# Mutating a minibinder against a BsuPI domain protein

The target was the intracellular proteinase inhibitor BsuPI domain-containing protein from Bacillaceae.

Target sequence: MKKLSLYTLSSFFLLAGCSSGTDLNDVQFVHSQFVSEPMPTFAMILENENNQEIDVAYELLFLDDGVNEYFEHESASIHAEIPNTIPGDQEFTFSVNLEEVPPDDILENLYDFDLNLQEFDGDEIVNERTIEVRAE

Starting binder sequence: MKFRLDSESVERAEEKAEELIAQGYKIKVMFQFDDNVFLYLKNGDDKKLIMADEDDEVFLVYDWDELDEEDLEELKDYEGFEVFEQIAENL

Structure prediction before any mutation:
């Protein structure tokens, strides 16, 4: 019967992929780095340990309020407005560009921050997770 | 893989990166500076640099270890390259 080819489960839709999801707990912080020249940049390296791509944005909150104020005034944003789609099992970088090299009291306090990761499904945040990054 | 830029050159960079990933490369740095995107990928000793510039529709692919002084001088004219290079060198 011709209907058997349609019966090849096009109308049955319990696909394995539909039950698999990404997990923000499998997005790991690797390290951070400040580059002063030619453009001051705070870079954060992360790894997507999921086997699937994930849409991820972030919000950055330093423990030092002076650093937060400096970044709010001297950068376009301390969060990504729009997520990037990151392939599975890959590293990626979030960065904040600054207009001027910060003074030493800001630079000394760059490495204690909370990184709030935000997972998107289309335009909607569907999960959040905070990573606490603390210098040794 | 997707940068949030509407450009044929950036789309080519995204496609090239996916091609390399399918060949076993791993992204080590995925970096965007304004309208420039930079990717550093490794597969064992094989190291690739992909660069795209949305404004001028530039798309470049290099073997990292084959970059000469002329290549580096040209790449330094793209904003963000020297930051990207410093990040990549720490890996």
């Amino acid at each position: 019967m011709k209907k058997l080819s349609l019966y090849t489960l096009s109308s049955f839709f319990l696909l394995a992929g539909c039950s698999s999801g990404t997990d923000l707990n499998d997005v790991q912080f690797v390290h951070s780095q400040f580059v002063s020249e030619p453009m001051p940049t705070f870079a954060m390296i992360l790894e997507n340990e999921n086997n699937q791509e994930i849409d991820v944005a972030y919000e950055l909150l330093f423990l030092d309020d002076g650093v937060n104020e400096y970044f709010e005034h001297e950068s376009a944003s301390i969060h990504a407005e729009i997520p990037n789609t990151i392939p599975g099992d890959q590293e990626f970088t979030f960065s904040v560009n600054l207009e001027e090299v910060p003074p030493d009291d800001i630079l000394e306090n760059l490495y204690d921050f909370d990184l709030n990761l935000q997972e998107f499904d289309g335009d909607e945040i569907v999960n959040e997770r905070t990573i606490e990054v603390r210098a040794e | 893989m997707k940068f949030r830029l509407d450009s044929e050159s950036v789309e080519r960079a995204e496609e090239k990166a996916e091609e390399l990933i399918a060949q076993g490369y791993k992204i080590k740095v995925m970096f965007q500076f304004d309208d420039n995107v930079f990717l550093y990928l490794k597969n064992g000793d094989d190291k690739k640099l992909i660069m795209a510039d949305e404004d001028d529709e530039v798309f470049l692919v290099y073997d990292w270890d084959e970059l000469d002084e002329e290549d580096l001088e040209e790449l330094k004219d793209y904003e963000g390259f020297e930051v990207f290079e410093q990040i990549a060198e720490n890996l």

All structures and binding outcomes here were predicted by a model, and none was measured.

## Step 1: Lys2Arg/Arg4Tyr/Met30Gln/Val58Glu

With Lys2Arg/Arg4Tyr/Met30Gln/Val58Glu swapped in, the binder was predicted to bind about as well as the starting design. Binder Tyr4 gained a hydrogen bond to target Thr85, while position 2 lost its backbone bond there. Gln30 still lay against target Phe92 but lacked methionine's contact with target Ile86, and Glu58 made no steady contact. Gains and losses may have cancelled, and the starting design remained the baseline.

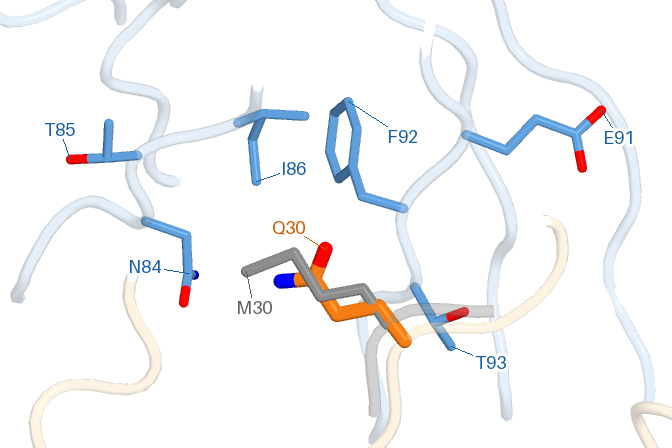
Met30Gln near target Ile86, Phe92 and Thr93, with the old side chain gray, the new one orange and target residues blue. In every panel, a dashed line is a polar contact in that particular model; a bond that most other predictions lack is treated as absent in the text.

## Step 2: Val10Ile/Phe33His

By the model's reckoning, Val10Ile/Phe33His bound more strongly than the baseline. On the binder's first strand, Phe33 had rested against target Met39 and Asn97. Histidine kept the methionine contact and hydrogen-bonded to the asparagine, so a polar ring may suit this mixed surface. Binder Leu91 also reached target His31. Ile10, in the first helix, had no steady contact but could have helped indirectly. Both mutations were kept.

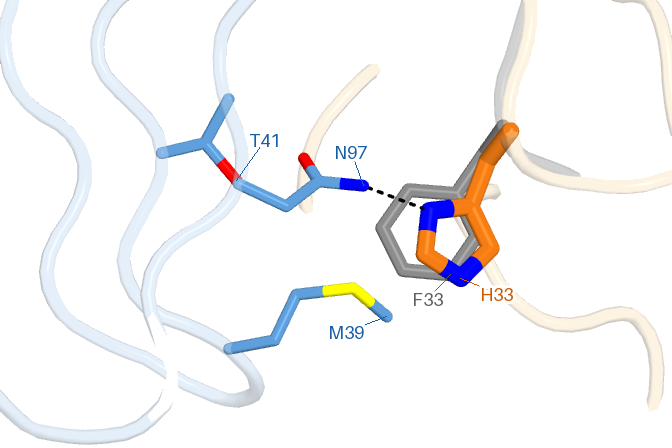
Phe33His beside target Met39, Thr41 and Asn97.

## Step 3: Lys26Leu/Ile27Ala/Val29Glu/Gln32Ser

Next came Lys26Leu/Ile27Ala/Val29Glu/Gln32Ser. Predicted affinity fell far below the baseline, and the model could not place the binder reliably. Binder Lys26 had hydrogen-bonded to the backbone of target Asp89, and the Ile27 backbone to target Gln90 and Glu91. Changing four residues of the first strand may have disturbed this pairing. The set was dropped.

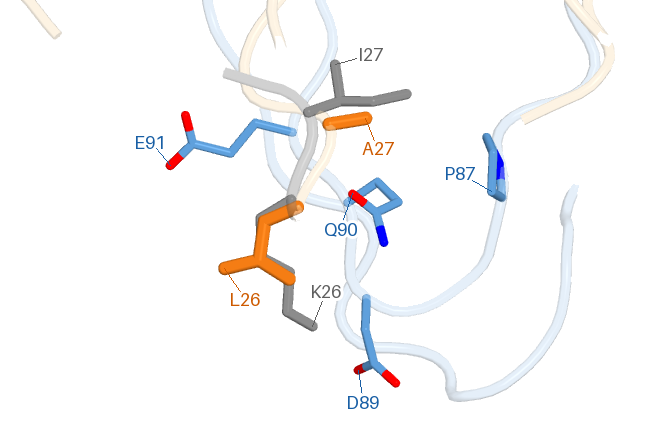
Lys26Leu/Ile27Ala, laid onto the earlier pose, near target Asp89, Gln90 and Glu91.

## Step 4: Ile21Ala/Lys28Arg/Met30Gly

Swapping in Ile21Ala/Lys28Arg/Met30Gly gave a far weaker predicted binder, which was discarded. Its position on the target was uncertain. Binder Ile21 had covered target Pro87 and Gln90, and Met30 had covered target Ile86 and Phe92. Trimming both probably cost hydrophobic contact, and glycine tends to destabilize strands.

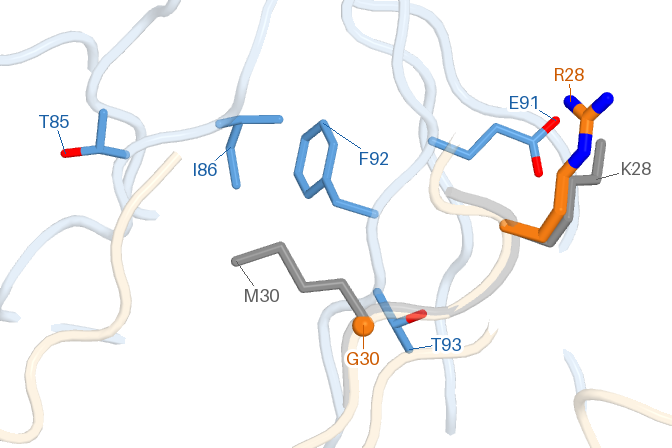
Met30Gly/Lys28Arg, laid onto the earlier pose, near target Ile86, Glu91 and Phe92.

## Step 5: Arg4Met/Lys26Gln

The model judged Arg4Met/Lys26Gln far weaker than the baseline and found no convincing complex. Binder Arg4 had leaned on target Ile82, and Lys26 had bonded to the backbone of target Asp89. Losing two positive charges may have hurt against this acidic target. Neither mutation was retained.

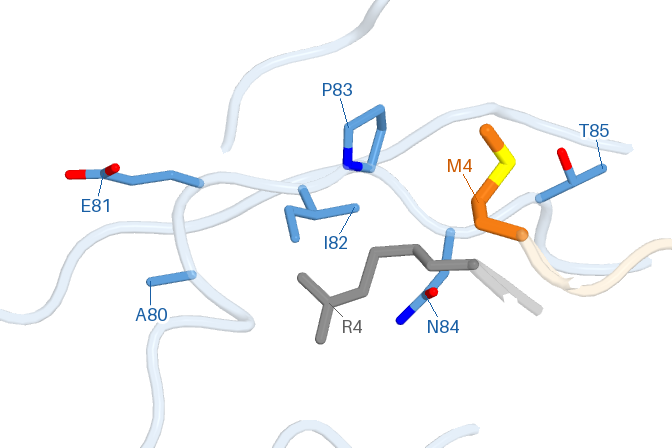
Arg4Met near target Glu81, Ile82 and Thr85.

## Step 6: Met30Phe/Phe31Asn

For Met30Phe/Phe31Asn, computed affinity was greatly lowered, and the baseline stood. No dependable binding geometry emerged. A rigid ring at binder position 30 may have crowded target Ile86 and Phe92, or asparagine, a poor strand former, may have unsettled the stretch facing target Ser95.

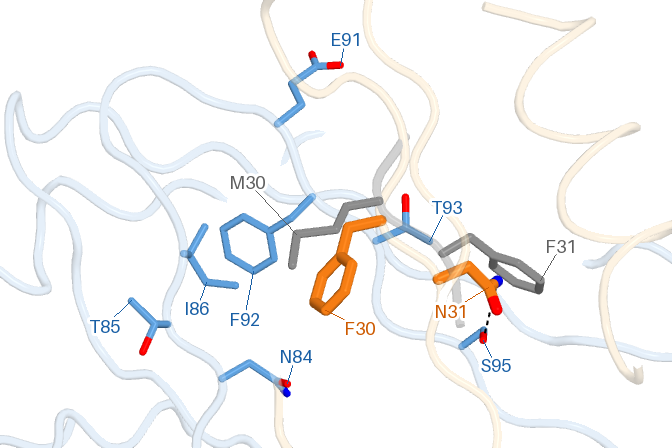
Met30Phe/Phe31Asn near target Ile86, Phe92 and Ser95.

## Step 7: Lys2Ser/Phe31Thr/Glu82Gln

With Lys2Ser/Phe31Thr/Glu82Gln, the binder ended up far weaker in the prediction and was set aside. The original residues had touched target Thr85, Ser95 and Pro38, respectively. Shorter polar side chains at 2 and 31 may have packed less well, but the variant's placement was too uncertain to tell.

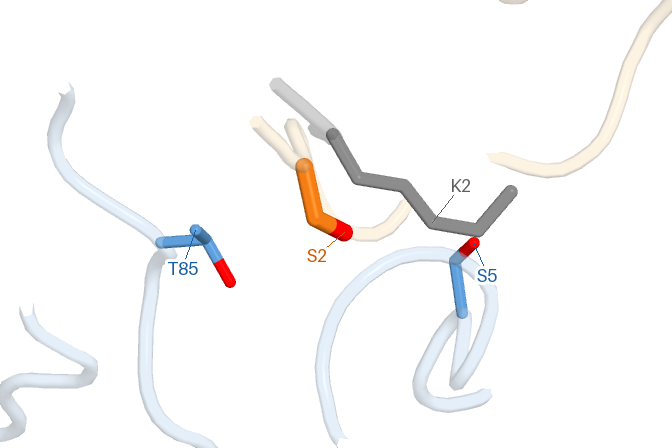
Lys2Ser with target Ser5 and Thr85.

## Step 8: Arg4Pro/Met30Ser

As modelled, Arg4Pro/Met30Ser was a stronger binder than the baseline and replaced it. Pro4 preserved the binder loop's contact with target Ile82. Ser30 gave up packing against target Ile86 and Phe92 but hydrogen-bonded to target Thr93 through both backbone and side chain. Binder Phe31 and Val83 gained contacts with target Thr41 and Met39, respectively, and Leu91 moved from target His31 to Ile45. The small hydroxyl side chain may have let the strands sit closer.

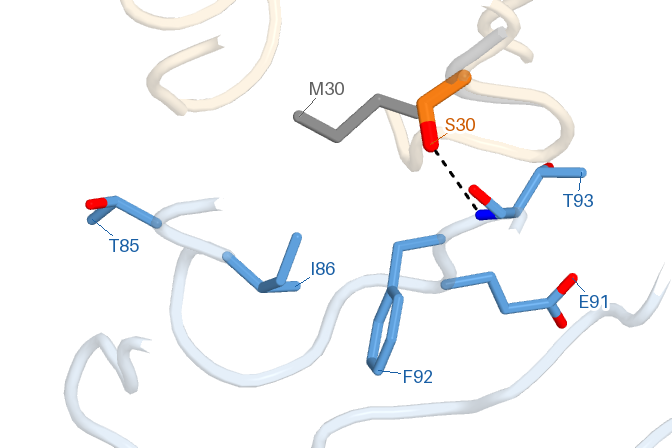
Met30Ser beside target Ile86, Phe92 and Thr93.

## Step 9: Lys2Arg/Lys28Arg/Asn43Lys

This step introduced Lys2Arg/Lys28Arg/Asn43Lys. Predicted affinity rose, and all three were carried forward. Binder Arg2 added a hydrogen bond to target Thr85, while Arg28 kept the salt bridge to target Glu91 and also packed against it. Arginine's broad guanidinium group plausibly suited both sites. Binder Asn90 settled against target Gln33, and Lys43 added positive charge without a lasting contact.

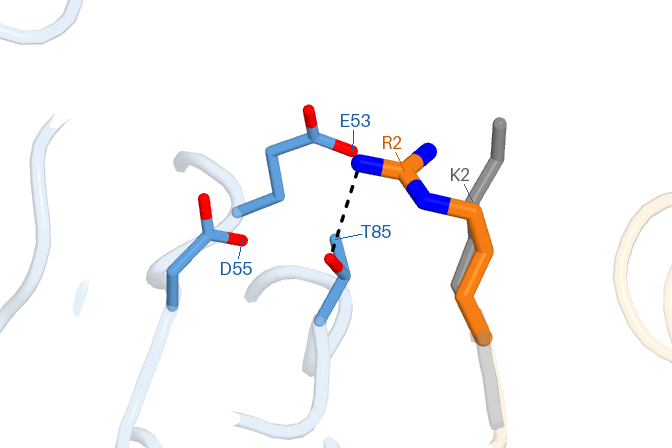
Lys2Arg with target Glu53, Asp55 and Thr85.

## Step 10: Tyr25Phe/Lys26Arg

Swapping in Tyr25Phe/Lys26Arg left a weaker predicted binder, so the baseline was unchanged. Binder position 25 only grazed target Gln90 with either ring, while Arg26 formed new salt bridges to target Glu47 and Glu91. These contacts did not explain the decline.

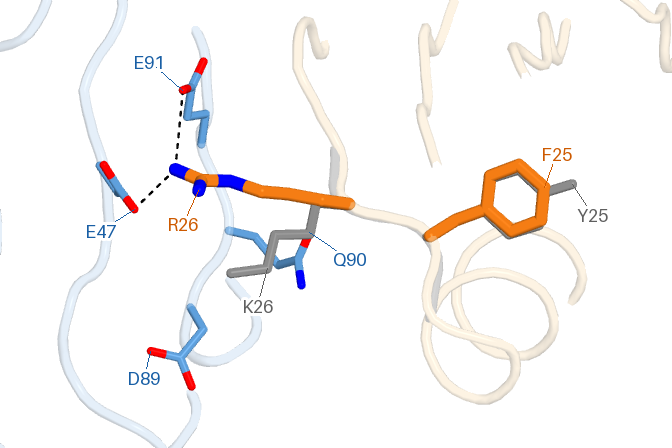
Lys26Arg/Tyr25Phe near target Glu47, Gln90 and Glu91.

## Step 11: Asp53Ser/Glu54Lys

By the model's estimate, Asp53Ser/Glu54Lys bound more strongly, and it became the baseline. Neither binder position, in the third strand and the following loop, touched the target steadily before or after. Removing two negative charges and adding a positive one may have eased long-range repulsion from the acidic target.

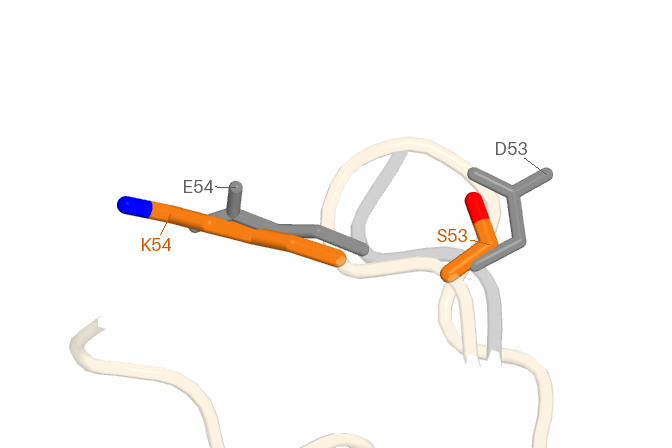
Asp53Ser/Glu54Lys, with no target residue near enough to draw.

## Step 12: Pro4Tyr/Ser30Gln/His33Tyr

With Pro4Tyr/Ser30Gln/His33Tyr, modelled affinity dropped steeply, and the set was rejected. Binder Tyr4 traded packing on target Ile82 for a hydrogen bond to target Thr85. Gln30 lacked serine's bond to the backbone of target Thr93, and Tyr33 lay against target Met39 and Asn97. Binder Met1 and Ile21 lost contact with target Ile86 and Pro87, and Arg2 lost its backbone bond to target Thr85, suggesting that this end had loosened.

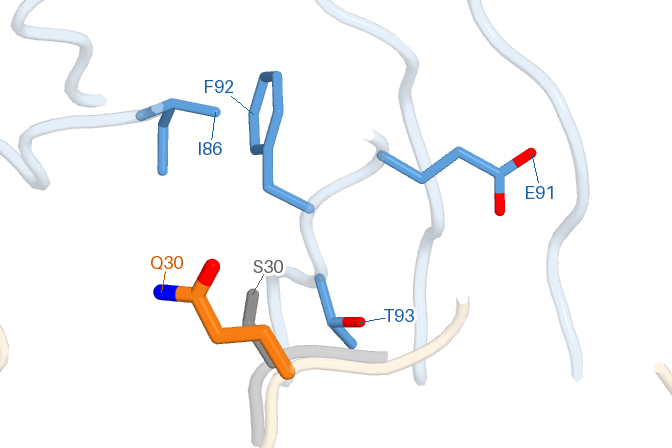
Ser30Gln beside target Ile86, Phe92 and Thr93.

## Step 13: Pro4Tyr/Ser30Gln/Phe31Tyr/His33Tyr

Putting in Pro4Tyr/Ser30Gln/Phe31Tyr/His33Tyr also produced a far weaker predicted binder than the baseline, and it was not kept. Binder Tyr31, the only difference from the previous variant, hydrogen-bonded to target Thr41 and Asn97 without rescuing the design. The serine bond to target Thr93 was again missing, as were Met1's contact with target Ile86 and Asn90's bond to target Gln33.

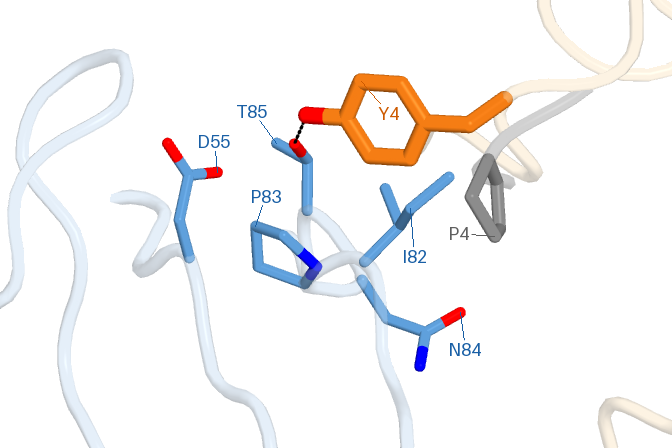
Pro4Tyr near target Ile82, Asn84 and Thr85.

## Step 14: Arg2Lys/His33Phe

The model rated Arg2Lys/His33Phe, a return to two starting residues, weaker than the baseline. Binder Lys2 kept the backbone bond and packing at target Thr85, and Phe33 touched target Met39 and Asn97, so no lost contact explained the result. Reduced hydrogen-bonding capacity was one possible cause. Arg2 and His33 stayed.

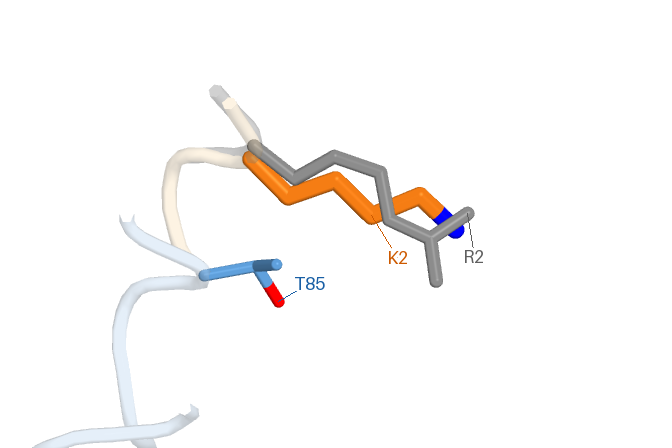
Arg2Lys beside target Thr85.

## Step 15: Arg2Met/Phe31Val/Gln86Phe

Next was Arg2Met/Phe31Val/Gln86Phe. Predicted affinity was sharply lowered, with no trustworthy docked structure, and the baseline held. In the binder's third helix, Gln86 had touched target Val35 and hydrogen-bonded to the backbone of target Glu37, a bond that a phenyl ring cannot supply. Lost charge at 2 or shorter reach at 31 could also have mattered.

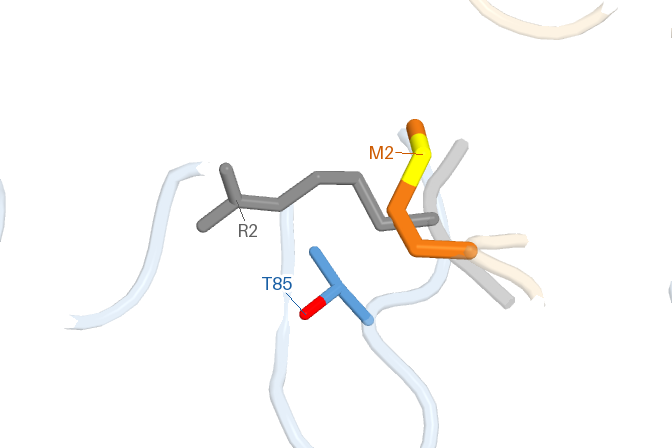
Arg2Met beside target Thr85.

## Step 16: Pro4Asn/Ser7Gly/Tyr25Phe/Phe31Leu

With Pro4Asn/Ser7Gly/Tyr25Phe/Phe31Leu swapped in, the binder was predicted to be stronger, and all four were adopted. Asn4 stayed against target Ile82, and its backbone hydrogen-bonded to target Asn84, perhaps because the loop was freed from proline's constraint. Gly7 had no steady contact, while Phe25 and Leu31 only brushed target Gln90 and Ser95. The gain came despite reduced packing at 31 and the loss of Ile27's backbone bond to target Glu91, so contacts explained it only partly.

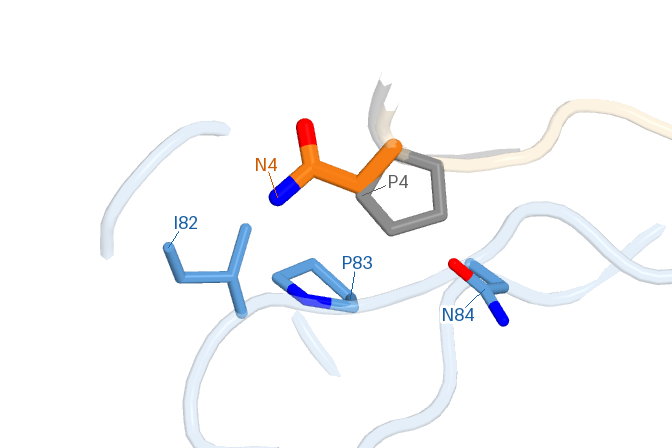
Pro4Asn with target Ile82, Pro83 and Asn84.

## Step 17: Ile27Asp/His33Leu

By the model's reckoning, Ile27Asp/His33Leu was far weaker than the baseline, and it was dropped. No clear binding mode was found. Binder Ile27 had packed against target Gln90, so aspartate would bring negative charge near target Asp89 and Glu91. Leucine could not reproduce His33's bond to target Asn97. Either change could have been responsible.

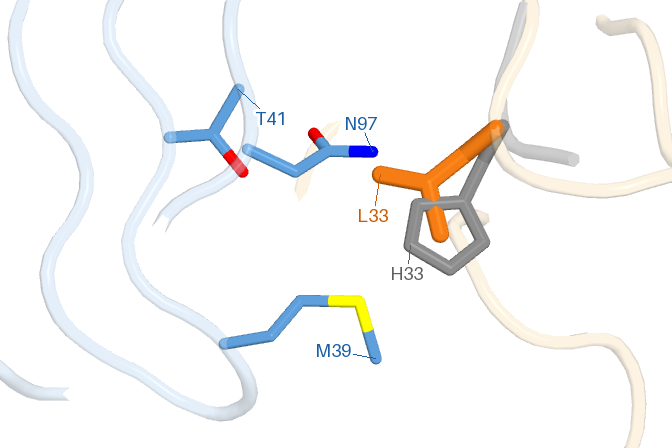
His33Leu, laid onto the earlier pose, near target Met39, Thr41 and Asn97.

## The final design

The design from step 16 was the best overall, with far stronger predicted binding than the start and a confidently modelled interface.

Final binder sequence: MRFNLDGESIERAEEKAEELIAQGFKIRVSLQHDDNVFLYLKKGDDKKLIMASKDDEVFLVYDWDELDEEDLEELKDYEGFEVFEQIAENL

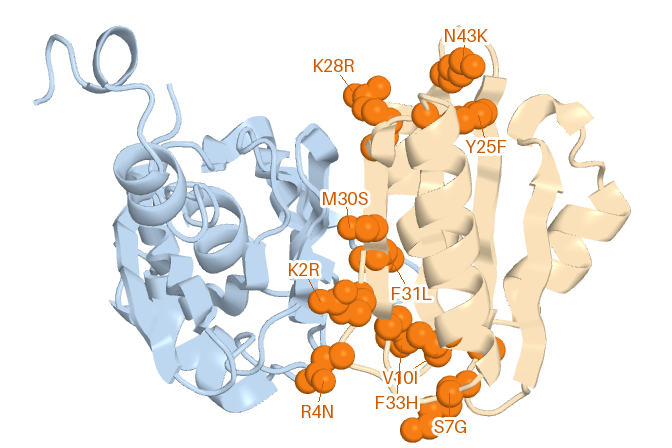
The final complex, with the target pale blue, the binder pale orange and side chains that differ from the start as orange spheres.

## What the target wanted from a binder

Because mutations came in groups, single-position preferences remained inferences. The predictions favored a binder strand running along target Asp89 to Asn97, with Lys26, hydrophobic Ile27, Arg28 facing target Glu91, small polar Ser30 at target Thr93, leucine or phenylalanine at 31, and His33 spanning target Met39 and Asn97.

On one flank, they favored binder Met1 and Ile21 over target Pro87, Arg2 bonding to target Thr85 and Glu53, and Asn4 beside target Ile82 and Asn84. On the other, binder Val83, Ile87 and Leu91, never varied, covered target Val35, Ala43 and Ile45, while Gln86 bonded to the target backbone.

The predictions generally favored a less negative binder, even away from the interface. They disfavored sets that replaced Lys26, Ile27 or His33, removed positive charge at 2, or put glycine or phenylalanine at 30 or a polar residue at 31. Extra salt bridges or hydrogen bonds alone did not ensure stronger predicted binding.